Mutating a nanobody against a Halobacterial output domain-containing protein

The target is a Halobacterial output domain-containing protein from a Chloroflexota bacterium.

Target sequence, possibly one domain of the protein: MFHYERESRTTHSECYVVENESGSRARVDLHYASPLVYATLCVPESWAEEDVQDVIADVDDRYALTADPLRDDLIVTVWRGQEVGVYSQEDGGADD

Starting nanobody, numbered sequentially along the chain: QVQLVESGGGLVQAGGSLRLSCAASGATNNLRSMTWFRQAPGKEREFVAAVSRSGDETTYLPSVKGRFTISRDNAKNTVYLQMSSLKPEDTAVYYCGGRILLDGEQTYMRWYWGQGTQVTVSS

Co-folded model of the target and the binder:
Amino acid sequence: MFHYERESRTTHSECYVVENESGSRARVDLHYASPLVYATLCVPESWAEEDVQDVIADVDDRYALTADPLRDDLIVTVWRGQEVGVYSQEDGGADD
Amino acid sequence: QVQLVESGGGLVQAGGSLRLSCAASGATNNLRSMTWFRQAPGKEREFVAAVSRSGDETTYLPSVKGRFTISRDNAKNTVYLQMSSLKPEDTAVYYCGGRILLDGEQTYMRWYWGQGTQVTVSS
């Protein structure tokens, strides 16, 4: 039902874009602080509570399990919203 | 509350097979993945195998991969561990664990545990 694409990974963190069948996108950031895993999940307003719960379970089963099978809790903070932009230090499209 | 009850343990010769079962009852609606752990006397608990709620994804401790198979039957709320080619070092109490989604003021995934079933592998 959901497609997961990893955007980044460090020694103690991962970030995924989550896409539903309609192409609508959510984001989950994971922080591994054994024995806990902390996640921030941002989902569009249109996603039902059941979709949010399914994404949380998928993340726990696929990514948290693999990274720390003996983890105690996955603690999730959920926000509703949409990506408004990606900001960086580089000037857009300028020749240097 | 969720209750998890393991069964199927026993004494078996090296090279033999056993099938463990873990039946879940009670408020199982929020039960997600299921996991087997084991603990030998004087040792820390060790992850053995896990299966996702759908049954489509499995993960194994490397030393048991190819010998053990985890599966689940969601209609029966039961998870299984088929153990083959058993070795004396597999001797332990095997615990079933379930990951439960709790959703209130904060959202958590956490463990519920069974009482365990003894597996003893003689040489």

Every structure and binding outcome here is a computed prediction, not a measurement.

1. With the binder's Ser33, Thr107 and Met109 all mutated to Pro, interaction with the target is predicted to be strongly disfavoured. Ser33 hydrogen-bonds to target Asp61, while Thr107 and Met109 in the CDR3 loop pair backbone to backbone with a target strand at Val76 and Leu74. The variant cannot be placed reliably, plausibly because proline lacks the amide hydrogen used in strand pairing. The starting design remains the running best.

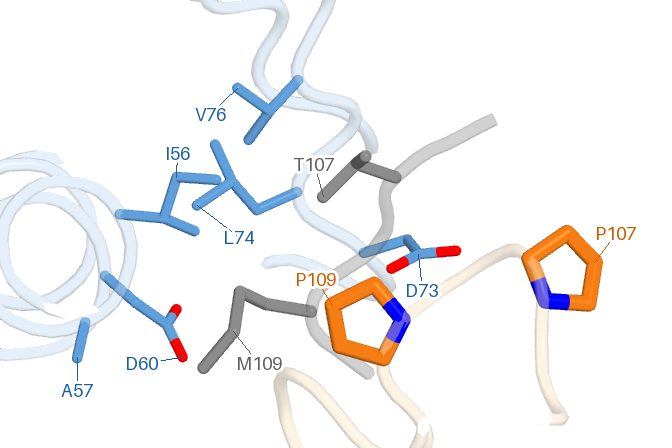
Met109 to Pro and Thr107 to Pro near target Leu74 and Val76, with old side chains gray, new ones orange and target residues blue. Each close-up shows one of several predicted models, with close polar atoms joined by dashes; the text counts only contacts that most of the models share.

2. For Ser33 to Ala and Thr107 to Ile, the model expects binding to rise. Ala33 rests against target Asp61 in place of the hydrogen bond. Ile107 keeps the backbone bond and packing with target Val76, and binder Leu101 gains contact with target Ile56. Isoleucine may suit the nonpolar valine better while preserving threonine's branched shape, though neither mutation is tested alone. Both are carried forward.

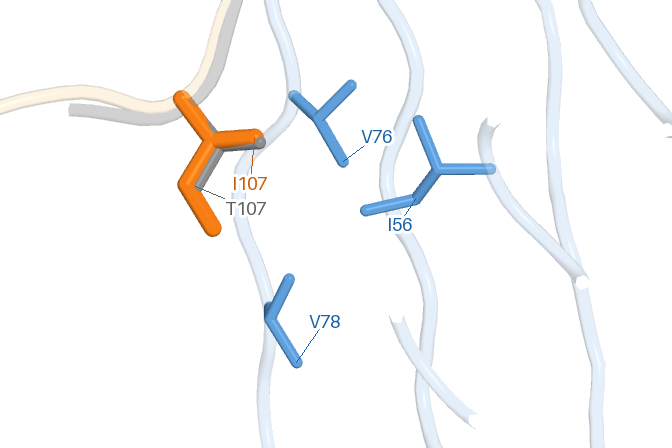
Thr107 to Ile near target Ile56, Val76 and Val78.

3. The modelled interaction between the target and the variant with Glu57 to Tyr, Asp103 to Asn and Met109 to Leu suffers greatly. Tyr57 touches target Arg62 without the former salt bridge, and Asn103 loses a hydrogen bond to target Gln53. Leu109 gives up methionine's contacts with target Ile56 and Ala57 and its backbone pairing with Leu74. These losses probably add up, and the mutations are dropped.

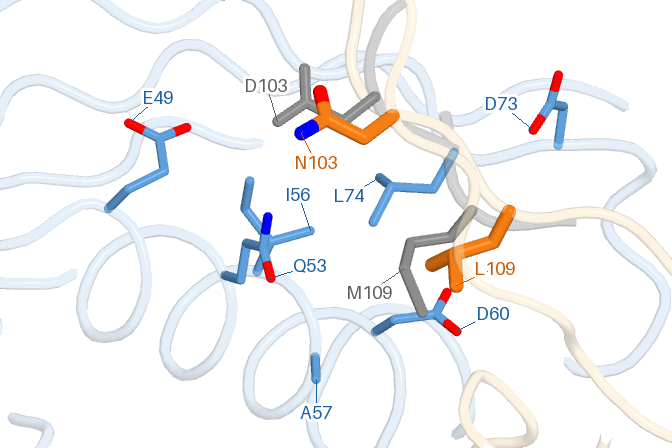
Met109 to Leu and Asp103 to Asn near target Gln53, Asp60 and Leu74.

4. The predicted effect of Leu102 to Tyr, Met109 to Thr and Trp111 to Gln is strongly favourable. Thr109 keeps the pairing with target Leu74 and adds a hydrogen bond to Asp60, whose carboxylate may prefer a hydroxyl to methionine's thioether. Position 111 trades a hydrogen bond to the backbone of target Arg71 for backbone pairing with Asp72. Residue 102 makes no lasting contact in either form. All three join the running best.

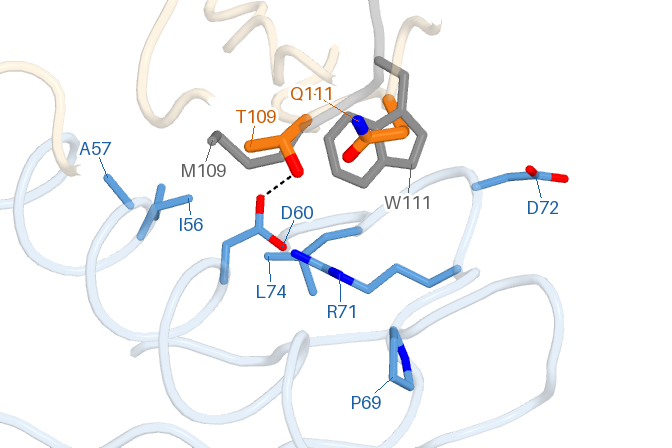
Met109 to Thr and Trp111 to Gln near target Asp60, Asp72 and Leu74.

5. Under Ile107 to Trp and Thr109 to His, interaction is expected to be heavily disfavoured. Both original residues pair with the target strand, and Thr109 also bonds to target Asp60. No dependable complex emerges, perhaps because bulky rings hinder the backbones' approach. The running best stands.

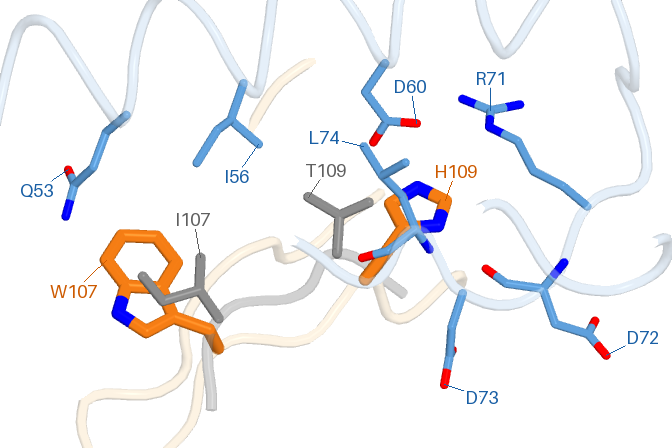
Ile107 to Trp and Thr109 to His, overlaid on the earlier design's pose, near target Ile56, Asp60 and Leu74.

6. For Ile107 to Tyr, Tyr108 to Met and Arg110 to Ile, the model expects binding to fall sharply. In the running best, these residues meet target Val76, Ile75 and Asp73 respectively. The new contacts are uncertain, but isoleucine cannot reproduce arginine's salt bridge to Asp73, which may contribute. None is kept.

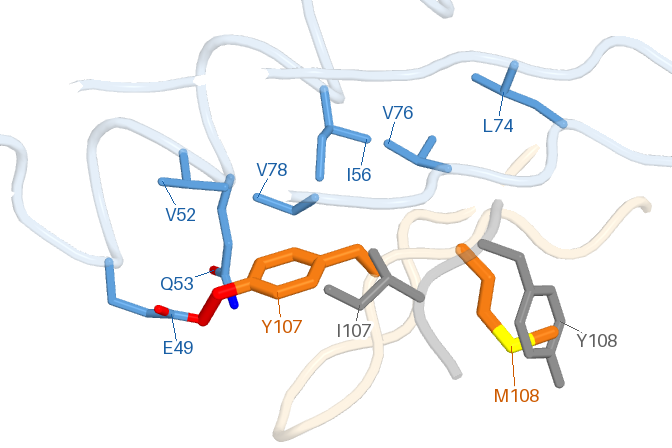
Ile107 to Tyr and Tyr108 to Met near target Ile56, Leu74 and Val76.

7. With Arg32 to Leu, Glu57 to Ile and Thr109 to Gly, the computed interaction suffers badly. The mutations remove the charges that pair with target Asp54 and Arg62, along with the hydroxyl beside target Asp60. Losing these polar partners for the target helix could explain why no clear binding arrangement appears. The variant is set aside.

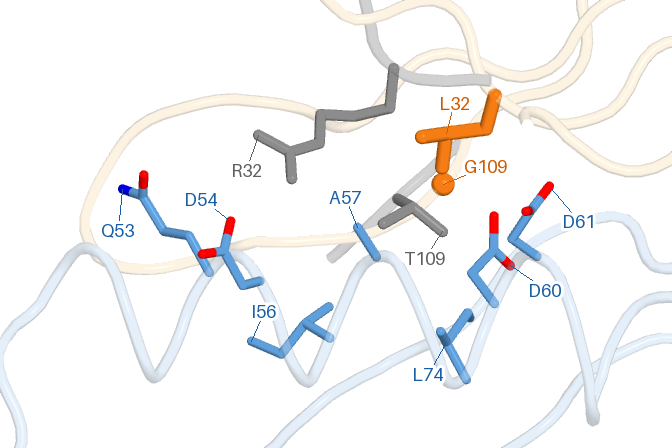
Thr109 to Gly and Arg32 to Leu near target Asp54, Ala57 and Asp60.

8. The predicted effect of Arg32 to Gln, Tyr108 to Arg and Thr109 to Ile is detrimental. Arg108 stays against target Ile75 and adds a salt bridge to Asp73. However, Gln32 loses the bridge to target Asp54, and Ile109, despite broader packing, loses the hydrogen bond to target Asp60. The losses seem to outweigh the gains, and the running best is unchanged.

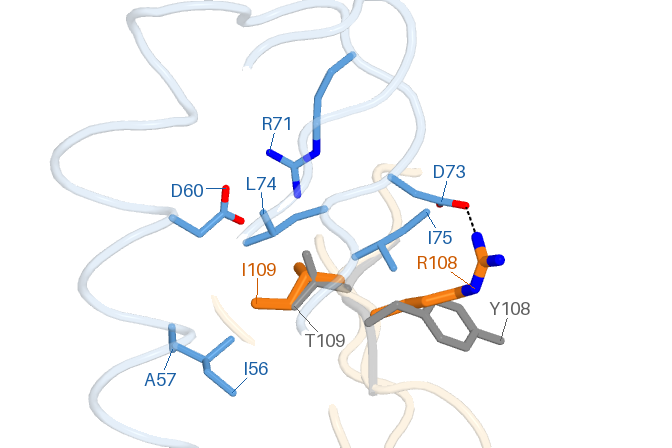
Thr109 to Ile and Tyr108 to Arg near target Asp60, Asp73 and Ile75.

9. Under Arg99 to Gln and Asp103 to Leu, interaction is predicted to be strongly disfavoured. Arg99 forms a salt bridge with target Asp60 and bonds to the backbone of Asp72, while Asp103 bonds to target Gln53. The variant's placement is unresolved, possibly because glutamine lacks the charge and leucine the polarity for these roles. Neither is retained.

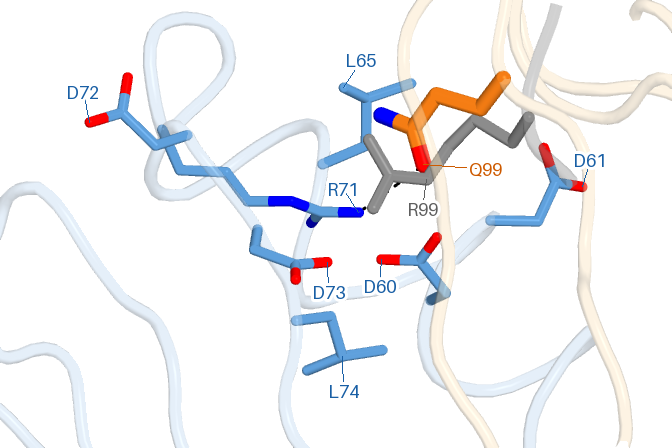
Arg99 to Gln near target Asp60, Arg71 and Asp72.

10. For Ala33 to Val, Leu101 to Ile and Arg110 to Ile, the model expects binding to drop steeply. The original residues contact target Asp61, Gln53 and Asp73 respectively, and the variant has no trustworthy fit. Removing the charge at 110 may matter, as may branching near the backbone at 33 and 101. The running best stays.

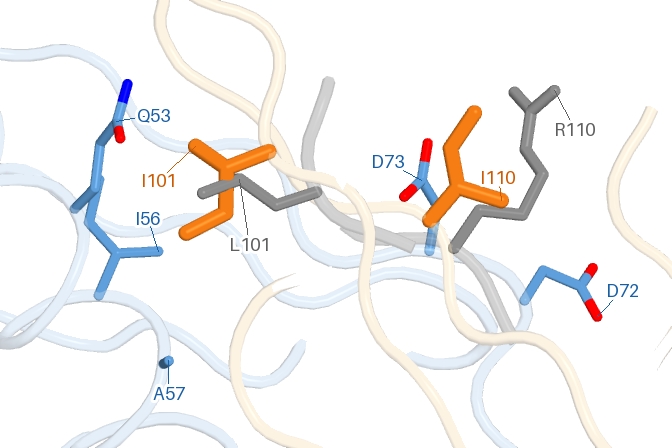
Leu101 to Ile and Arg110 to Ile near target Gln53 and Asp73.

11. The modelled interaction of the variant carrying Arg99 to Val, Asp103 to Val and Tyr108 to Arg suffers severely. Val99 touches target Leu65 but loses arginine's links to Asp60 and Asp72, and Val103 meets target Gln53 without a hydrogen bond. Arg108 again bridges to target Asp73, apparently without compensating. The mutations are discarded.

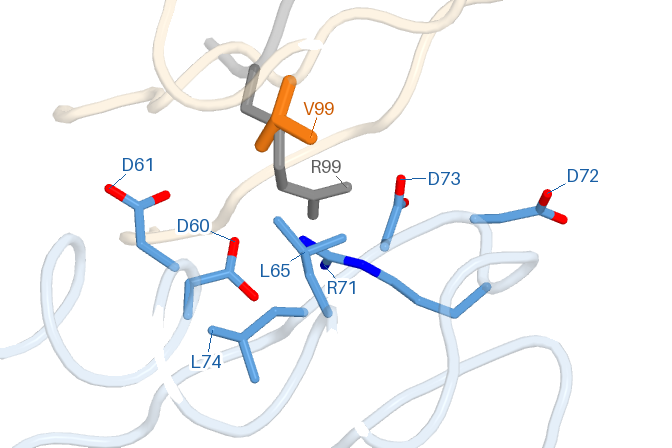
Arg99 to Val near target Asp60, Leu65 and Asp72.

12. The computed effect of Arg99 to His and Tyr108 to Asp is highly detrimental. No reliable geometry results. Histidine, shorter than arginine and mostly neutral, is probably a poor partner for target Asp60, while aspartate replaces the ring lying on target Ile75 with a charge. The running best remains.

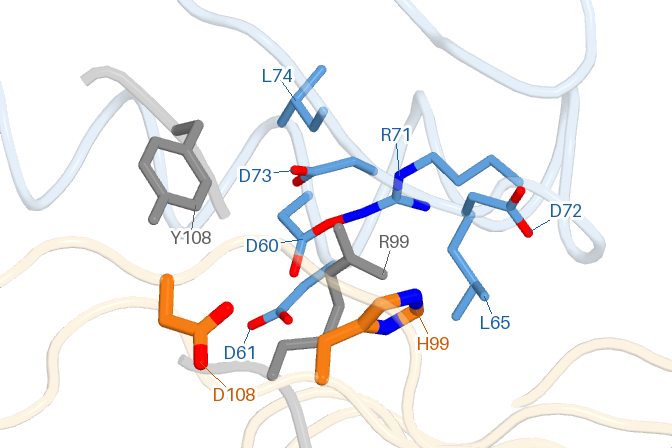
Arg99 to His and Tyr108 to Asp near target Asp60, Asp72 and Asp73.

13. With Ala33 to His, Arg53 to Val and Glu57 to Asp, interaction is expected to be greatly disfavoured. The model settles on no convincing complex. Histidine may crowd target Asp61, and aspartate may be too short to bridge to target Arg62. Binder Arg53 only grazes target Asp54, so contacts say little about its role. None is adopted.

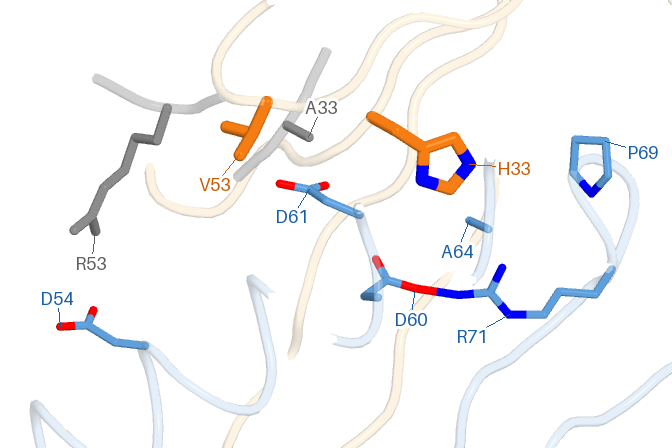
Ala33 to His and Arg53 to Val near target Asp54 and Asp61.

14. For Ser52 to Asn, Glu57 to Trp and Ile100 to Val, the model expects binding to rise. Glu57 bridges to target Arg62 but also lies near the like charge of target Asp58. Trp57 instead lies against target Asp61 and Arg62, so added packing and reduced repulsion may repay the lost bridge. Asn52 newly brushes target Asp61, and residue 100 has no steady contact before or after. All three enter the running best, with their separate shares unknown.

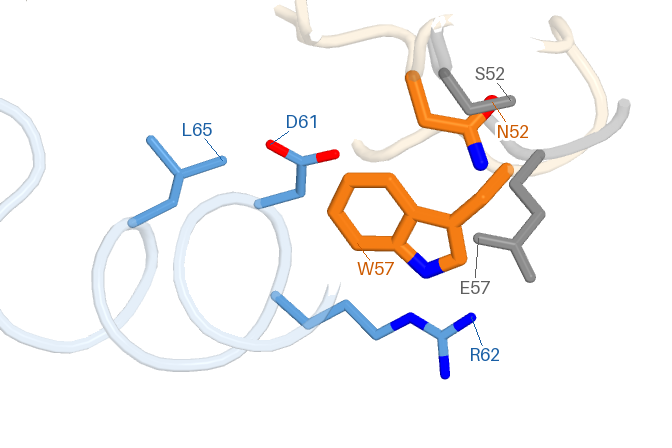
Glu57 to Trp and Ser52 to Asn near target Asp61, Arg62 and Leu65.

15. With Arg32 to Asp, Asp103 to Phe and Arg110 to Lys, the predicted interaction suffers heavily. The variant's contacts cannot be assigned, but reversing the charge at 32 likely turns attraction to target Asp54 into repulsion. Phenylalanine cannot keep the side-chain hydrogen bond to target Gln53, whereas lysine preserves the charge facing target Asp73. The running best stands.

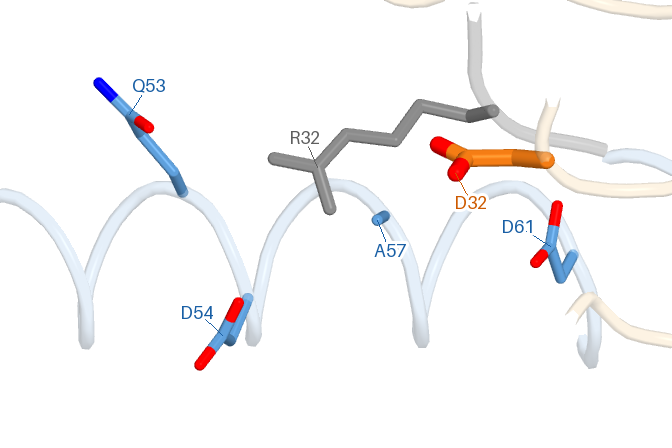
Arg32 to Asp near target Gln53, Asp54 and Ala57.

16. The expected effect of Ala33 to Met, Thr109 to Asp and Arg110 to Lys is strongly detrimental. The complex is poorly defined. Asp109 would put a negative charge where threonine bonds to target Asp60, methionine may be too large beside target Asp61, and lysine may not match arginine's hold on target Asp73. The variant is dropped.

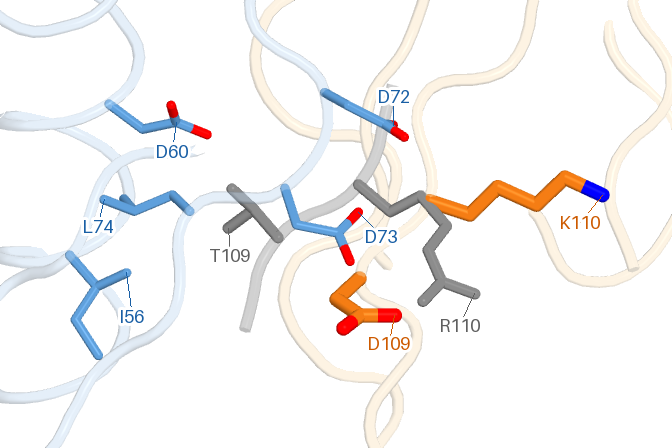
Thr109 to Asp and Arg110 to Lys, overlaid on the earlier design's pose, near target Asp60 and Asp73.

17. Under Arg99 to Lys, Leu101 to Thr and Asp103 to Leu, interaction is predicted to be sharply disfavoured. In the running best, Arg99 reaches target Asp60 and the backbones of Arg71 and Asp72, a network that lysine's single amino group may not sustain. The other mutations put contacts with target Gln53 and Ile56 at risk, and no credible structure is available to separate these causes. None is kept.

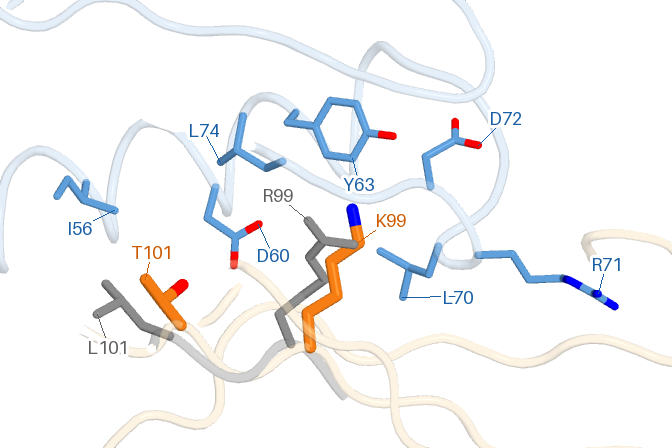
Arg99 to Lys and Leu101 to Thr near target Ile56, Asp60 and Arg71.

18. For Asn30 to Met, Ala33 to Gly and Tyr108 to Asp, the model expects binding to fall steeply. Residue 30 only skims target Gln53 either way, while Gly33 loses most contact with target Asp61. Asp108 still touches target Ile75 but sits near Asp73, which probably repels it. Binder Arg32 also loses its bridge to target Asp54. The mutations are not carried forward.

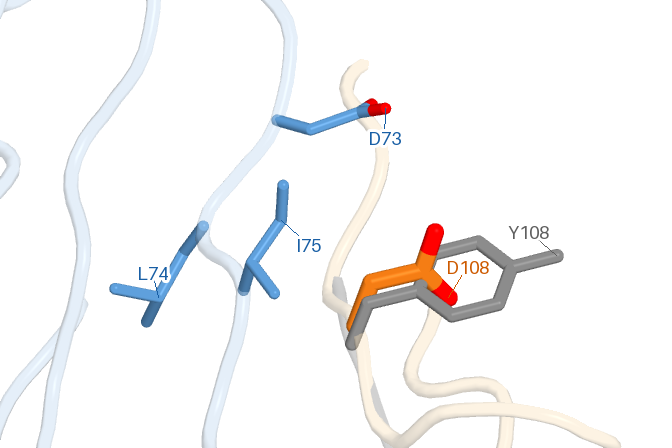
Tyr108 to Asp near target Asp73, Leu74 and Ile75.

The best design overall is variant 14, which has a confidently modelled interface and is predicted to bind far better than the start. It carries Ser33 to Ala, Ser52 to Asn, Glu57 to Trp, Ile100 to Val, Leu102 to Tyr, Thr107 to Ile, Met109 to Thr and Trp111 to Gln.

Final sequence: QVQLVESGGGLVQAGGSLRLSCAASGATNNLRAMTWFRQAPGKEREFVAAVNRSGDWTTYLPSVKGRFTISRDNAKNTVYLQMSSLKPEDTAVYYCGGRVLYDGEQIYTRQYWGQGTQVTVSS

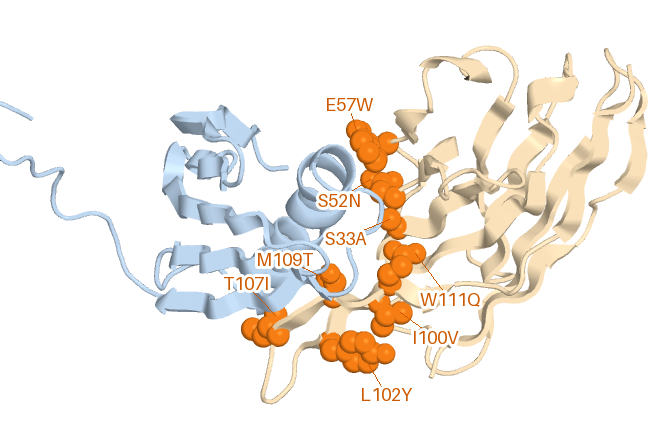
The final complex, with the target pale blue, the binder pale orange and side chains that differ from the start as orange spheres.

The predictions favour a binder whose CDR3 pairs with the target strand at Leu74 and Val76. Along this stretch they prefer a branched nonpolar Ile107 against target Val76, an aromatic Tyr108 on target Ile75, a small hydroxyl-bearing Thr109 beside target Asp60 and a positive Arg110 opposite target Asp73.

Against the acidic helix, they favour arginines at binder positions 32 and 99 for target Asp54 and Asp60, a compact Ala33 at target Asp61, and a broad Trp57 across target Asp61 and Arg62. Binder Leu101 and Asp103 supply packing and a hydrogen bond at target Gln53, while framework residues Phe37, Phe47 and Trp113 cover the target's nonpolar Leu65, Pro69 and Leu70.

The predictions disfavour variants with proline or large rings at 107 and 109, acidic residues at 32, 108 or 109, side chains bulkier than serine at 33, or replacements for the arginines at 32, 99 and 110. Because every variant combines mutations, each of these single-position preferences remains an inference.